Interviewer: What are the starting sequences, and how does the binder sit?

Designer: The target is a DUF465 domain-containing protein from Oecophyllibacter saccharovorans, possibly just one domain of it: MTDEKALRHLASELSTLSKDFNHLRNKALEEHHAERTPQAGAFEVESETLDEAINQLEQIENERKAGPLSAESEKKVTLLHKLVTDMKGKLPVDRK

The starting design is a 66-residue minibinder: MSEEERRRYIRERRRYRRKLERLIEIAERILEESGAPDPRLEAIIEIAEFMHAVVTAILEYLEREA

Structure prediction before any mutation:
Amino acid sequence: MTDEKALRHLASELSTLSKDFNHLRNKALEEHHAERTPQAGAFEVESETLDEAINQLEQIENERKAGPLSAESEKKVTLLHKLVTDMKGKLPVDRK
Amino acid sequence: MSEEERRRYIRERRRYRRKLERLIEIAERILEESGAPDPRLEAIIEIAEFMHAVVTAILEYLEREA
């Protein structure tokens, strides 16, 4: 299994999410109150999960400046992909 | 919702948005410095930009107080 296949799947999910984003953004703008926009509130991933993603990406940046990524760092990129996919899964999207 | 709760909510959302911005900046720097495309990082950037836009819309609504 290659990281390229995993990344292609993530890129496909991002394309779908981008289309859903326009819909969700318009719904959030139509609602007048944060308390009246529970779907908008549920868009957000937990702040701690995002902190972990940032920390891992910073470590990867430092390693890449010194050379090719180690196998362990390649696994971290794959893990980050899973974290981002989990973030997408928490979005309140219509099935249609 | 009290004004204190609303201000706390806005601060938390602004902090979340700054974290998304930092994530995007780092991923973009990795791509630029490597000189090689990495679809994993490109996908991460697209999702983070999506979430950034959502949070921005929420903040625009809340900061207008309308």

It has no reliable placement on the target. All structures and effects on binding discussed here come from computation, not measurement.

Interviewer: What does E33L do, in the binder's first helix?

Designer: It is predicted to be beneficial, and the mutant becomes the incumbent, the design to beat. The binder now has a credible pose, with L33 against target R64 and K65. Although their tips are charged, both have long hydrocarbon stems, which probably suit leucine.

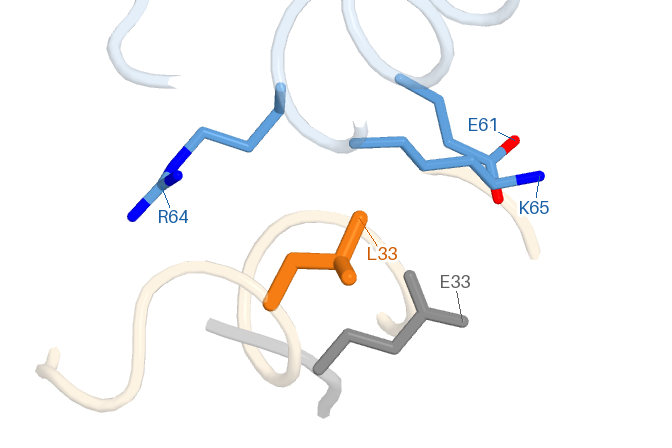
E33L near target E61, R64 and K65, with the old side chain gray, the new one orange and target residues blue. Throughout, dashed lines are the polar contacts of just the one model drawn; the text goes by what most predictions agree on, which may be fewer bonds.

Interviewer: And I26V, on the same helix?

Designer: The calculation finds it neutral, so I26 stays. Isoleucine lies against target L57, E58 and E61, while the shorter valine keeps the first two. As the pose moves, binder M51 gains target M87 and binder V54 loses target F21, changes that may cancel out.

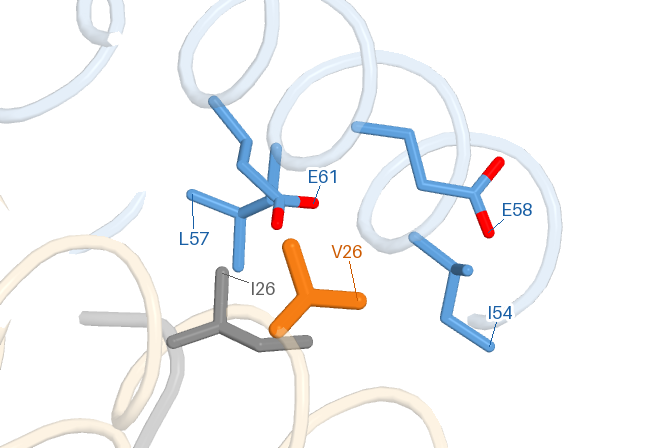
I26V with target I54, L57, E58 and E61.

Interviewer: What about E65Q, at the end of the second helix?

Designer: It ties with the incumbent in silico and is not kept. E65 rests on target H32 and hydrogen-bonds to it. Glutamine finds no lasting partner, and the shifted binder loses the contact between its I58 and target R25. Those interactions seem to count for little.

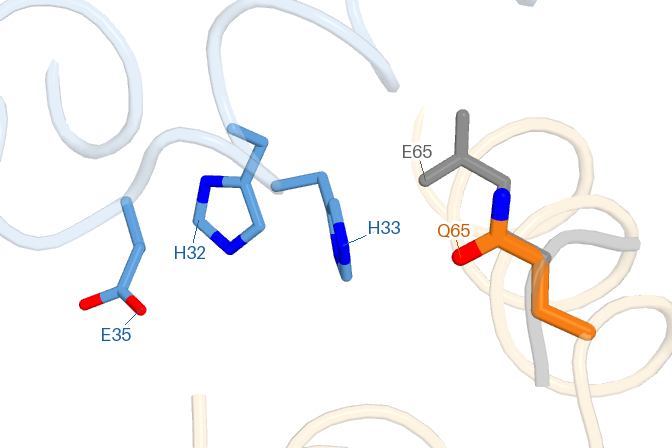
E65Q with target H32, H33 and E35.

Interviewer: How does K19V fare, in the first helix?

Designer: It is disfavored by the calculation, so lysine remains. K19 hydrogen-bonds to target S47, forms a salt bridge with D51 and lies along L50 and I54. Valine keeps only the two hydrophobic contacts. The binder shifts toward target D20 and L14, while its Y16, L20 and L23 each lose a contact. Branched valine may seat this stretch of helix poorly, so the lost polar bonds need not be the cause.

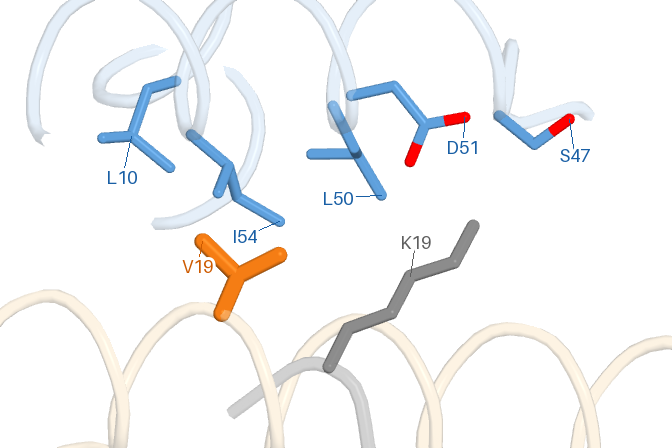
K19V with target S47, L50, D51 and I54.

Interviewer: And L41R, early in the second helix?

Designer: It underperforms badly in silico and is dropped. L41 sits against target V77, but with arginine there is no dependable pose at all. A long, charged side chain is probably hard to accommodate on this nonpolar patch.

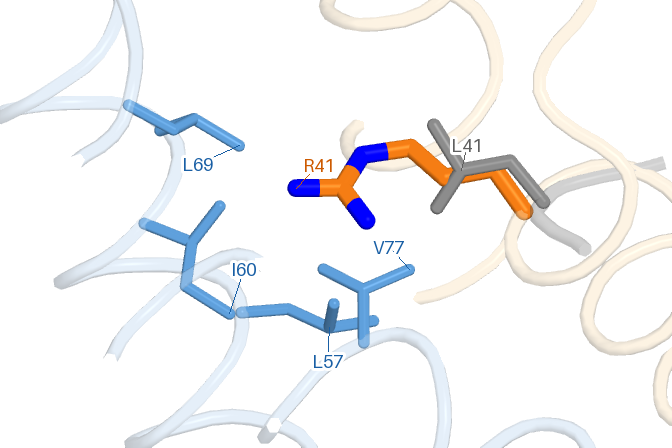
L41R laid onto the earlier design's pose, with target L57, I60, L69 and V77.

Interviewer: What happens with I58Q, further along that helix?

Designer: This mutant is superior by the score and takes over as incumbent. Isoleucine touches target R25, whereas glutamine has no consistent contact in the shifted pose. The contacts do not explain the gain.

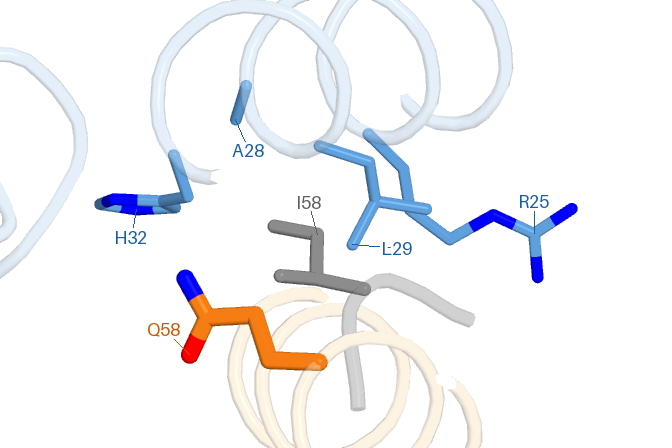
I58Q with target R25, A28, L29 and H32.

Interviewer: What about reversing a charge with R40D?

Designer: That is predicted to be strongly deleterious, so R40 stays. From the second helix, arginine forms a salt bridge with target E74, hydrogen-bonds to its backbone and to T78, and lies across V77 and T78. With aspartate, the model cannot place the binder reliably. The short acid presumably cannot span those partners and is repelled by E74.

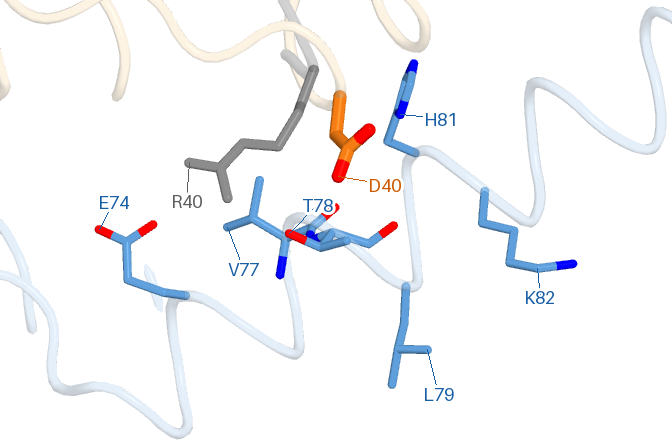
R40D laid onto the earlier design's pose, with target E74, V77, T78 and H81.

Interviewer: Y16F removes a hydroxyl in the first helix. What follows?

Designer: It is predicted to strengthen binding and is carried forward. Tyrosine touches target E44, S47 and L50. After a shift in pose, phenylalanine contacts E46, L50 and M87. Without a hydroxyl to satisfy, the ring can probably settle into more hydrophobic surroundings.

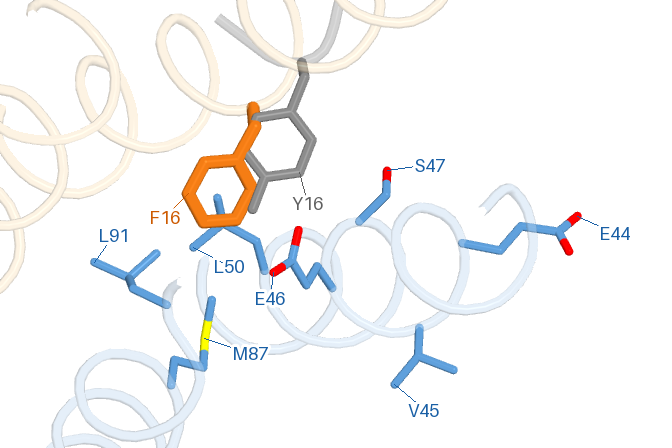
Y16F with target E44, E46, S47, L50 and M87.

Interviewer: And L41F?

Designer: The mutant is inferior by the score, and leucine is retained. The ring keeps target V77 and adds L57, but binder S34 loses its hydrogen bond to target R64, and binder R40 loses its hold on target T78. Extra bulk seems to disturb the neighbors, outweighing the added contact.

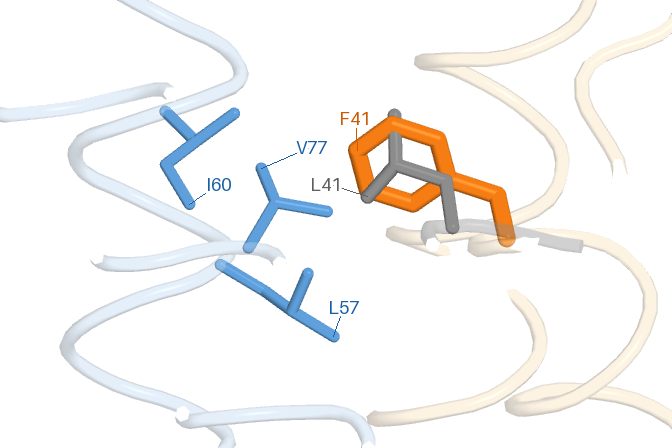
L41F with target L57, I60 and V77.

Interviewer: What does Y61R do, late in the second helix?

Designer: It outperforms the incumbent in silico and replaces it. Tyrosine lies against target L29 and H33, hydrogen-bonding to the latter. Arginine instead pairs with target D94 in a loop, and the repositioned binder's Q58 hydrogen-bonds to the backbone of target P92. Together these links plausibly secure this end of the helix.

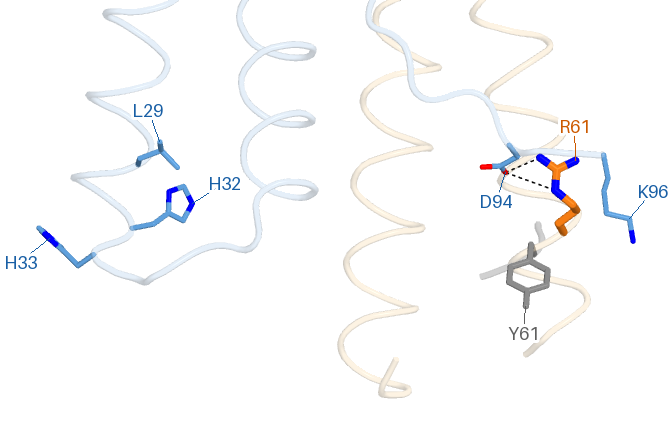
Y61R with target L29, H32, H33, D94 and K96.

Interviewer: How about E12V, in the first helix?

Designer: It is predicted to be neutral and is not adopted. Glutamate only grazes target F43, while valine rests on F43 and E44. Binder F16 also gains that target phenylalanine, but binder Y9 loses it, and binder R13 loses its salt bridge to target E46. The exchange appears even.

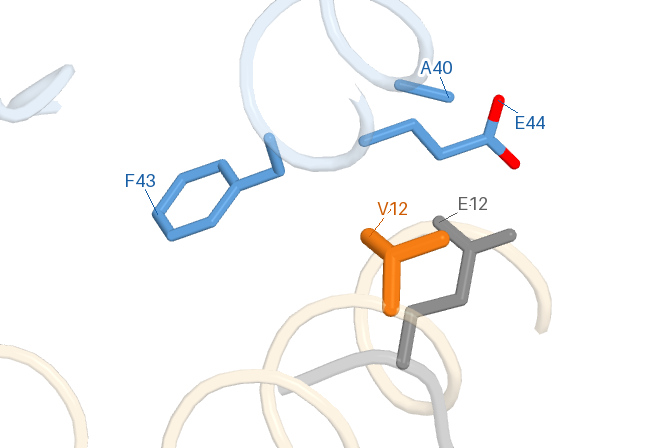
E12V with target A40, F43 and E44.

Interviewer: And next door, R13Y?

Designer: The calculation strongly disfavors it, so R13 remains. Both side chains touch target F43, but tyrosine cannot form the salt bridge with E46. Despite some gains elsewhere, binder Y9, F16 and Q58 lose target F43, L91 and P92, respectively. Since E12V gives up the same bridge harmlessly, this wider disturbance is the likelier cause.

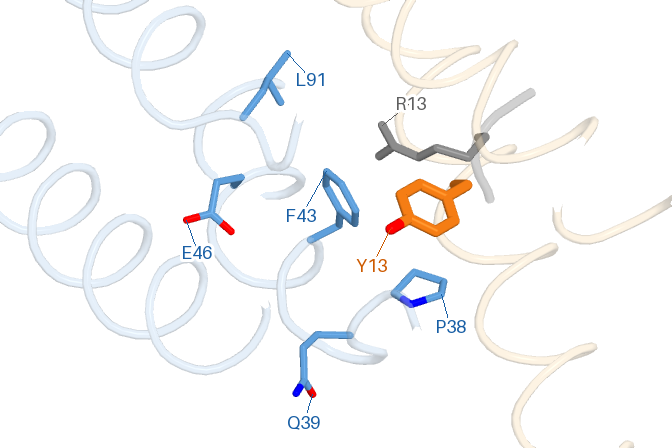
R13Y with target F43, E46 and L91.

Interviewer: What about I47T, midway along the second helix?

Designer: The score barely moves, and the incumbent keeps isoleucine. I47 touches target V84, T85 and K88, and threonine loses only T85. Its similar branched shape probably preserves enough of the fit.

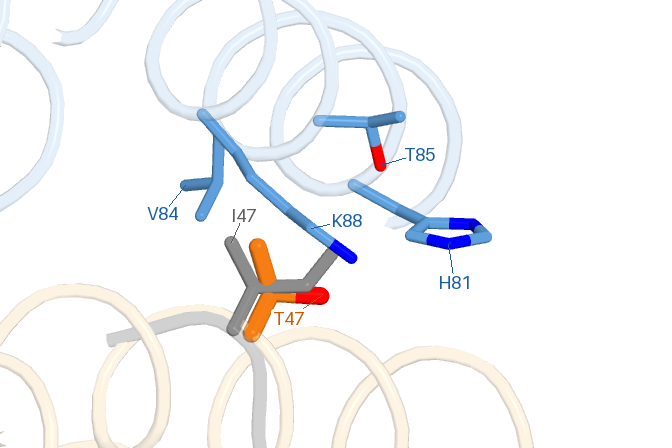
I47T with target H81, V84, T85 and K88.

Interviewer: And S34D, at the end of the first helix?

Designer: No real change in binding is predicted, so serine stays. Its hydrogen bond to target R64 becomes a salt bridge. Either small polar residue seems adequate, perhaps because the cost of stripping water from a charge offsets the added attraction.

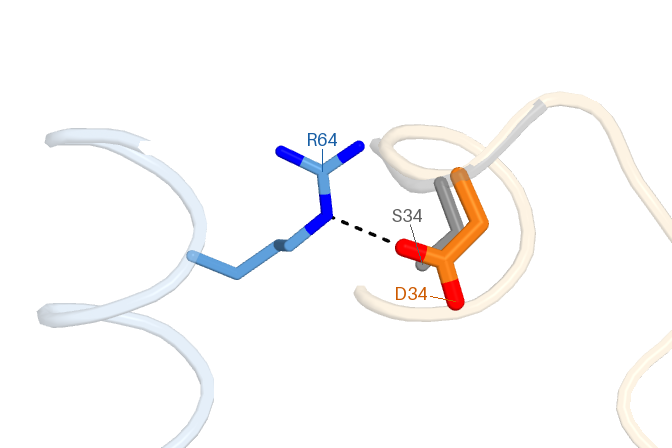
S34D with target R64.

Interviewer: What do Y9E, K19A and V54M do together?

Designer: The combination is favored by the calculation, and all three substitutions enter the incumbent. In the first helix, E9 gives up tyrosine's contact with target F43, and A19 keeps only target L50, losing lysine's polar bonds. In the second, M54 touches target L91, as valine does. Binder R15 gains target S47, and binder E12 moves against the like-charged target E44. Binder R13 and R22 lose salt bridges to target E46 and E58. These contacts offer no clear reason for the gain, and this mutant alone cannot assign credit.

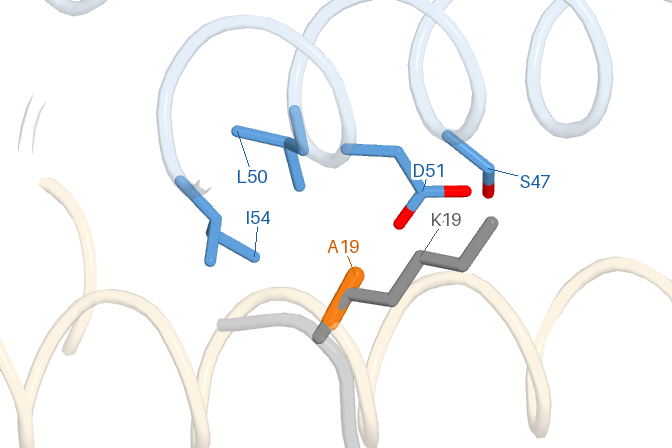
K19A with target S47, L50, D51 and I54.

Interviewer: What if A19K puts the lysine back?

Designer: That is neutral in silico, so alanine stays. Lysine again reaches target S47, D51 and I54 as well as L50, but binder R15 loses S47 and its own salt bridge to D51. The two basic residues seem to trade roles. This suggests that the preceding gain comes from Y9E, V54M or both, and that valine's trouble at position 19 is more than a missing charge.

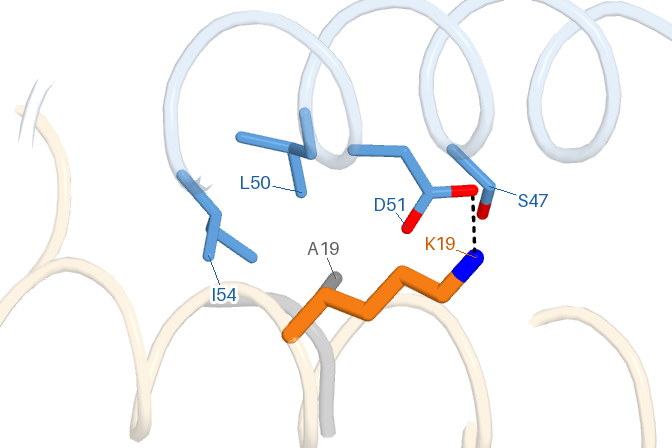
A19K with target S47, L50, D51 and I54.

Interviewer: And R22K, a helical turn further on?

Designer: The calculation rates it level with the incumbent, and R22 is retained. Lysine keeps the contact with target I54 but loses the salt bridge to D51, while binder L23 gains target A53. That bridge appears dispensable, perhaps because binder R15 also pairs with D51 in the incumbent.

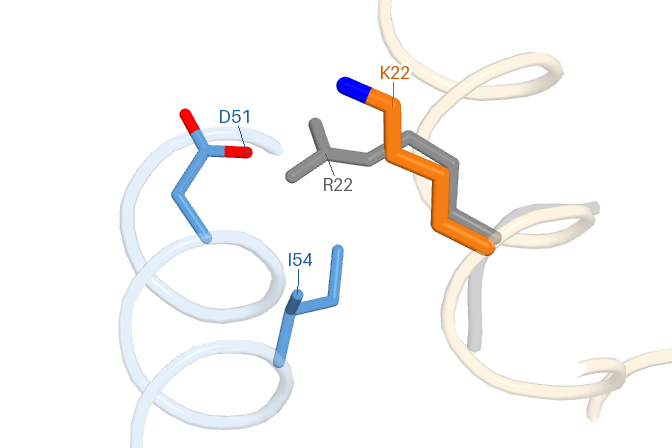
R22K with target D51 and I54.

Interviewer: Which design is best overall?

Designer: The one carrying Y9E, Y16F, K19A, E33L, V54M, I58Q and Y61R. It is far superior to the start by the score and has a confidently predicted interface: MSEEERRREIRERRRFRRALERLIEIAERILELSGAPDPRLEAIIEIAEFMHAMVTAQLERLEREA

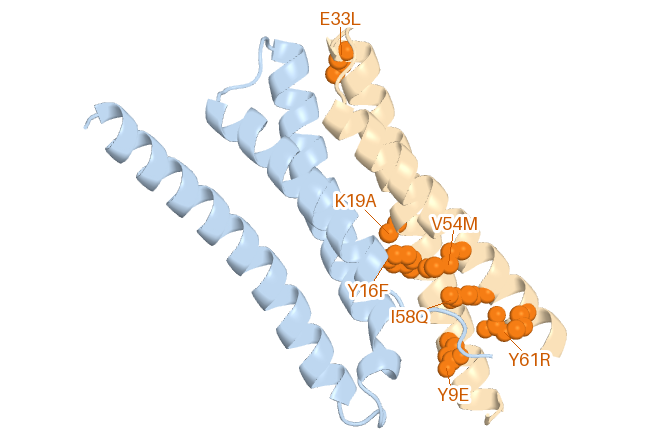
The final complex, with the target pale blue, the binder pale orange and side chains that differ from the start as orange spheres.

Interviewer: So what does this target want from a binder?

Designer: The predictions favor two helices with a largely hydrophobic face and well-placed arginines. On the binder's first helix, phenylalanine at 16 fits among target F43, L50, M87 and L91. Binder L20, L23, I26 and I30 follow the strip formed by target L50, I54 and L57, and leucine at 33 covers the stems of target R64 and K65.

On the second helix, the calculation prefers arginine at 40 for target E74 and T78, and leucine at 41 for target V77. Binder I44, I47, M51 and M54 extend the packing from target L80 to L91. Glutamine at 58 and arginine at 61 suit the target loop at P92 and D94.

The predictions argue against aspartate at binder position 40, arginine or phenylalanine at 41, tyrosine in place of R13, and valine at 19, where alanine and lysine serve about equally. Positions 12, 22, 26, 34, 47 and 65 tolerate the substitutions tried. An extra contact or salt bridge does not by itself improve predicted binding, and a side chain that unsettles its neighbors may cost more than it adds.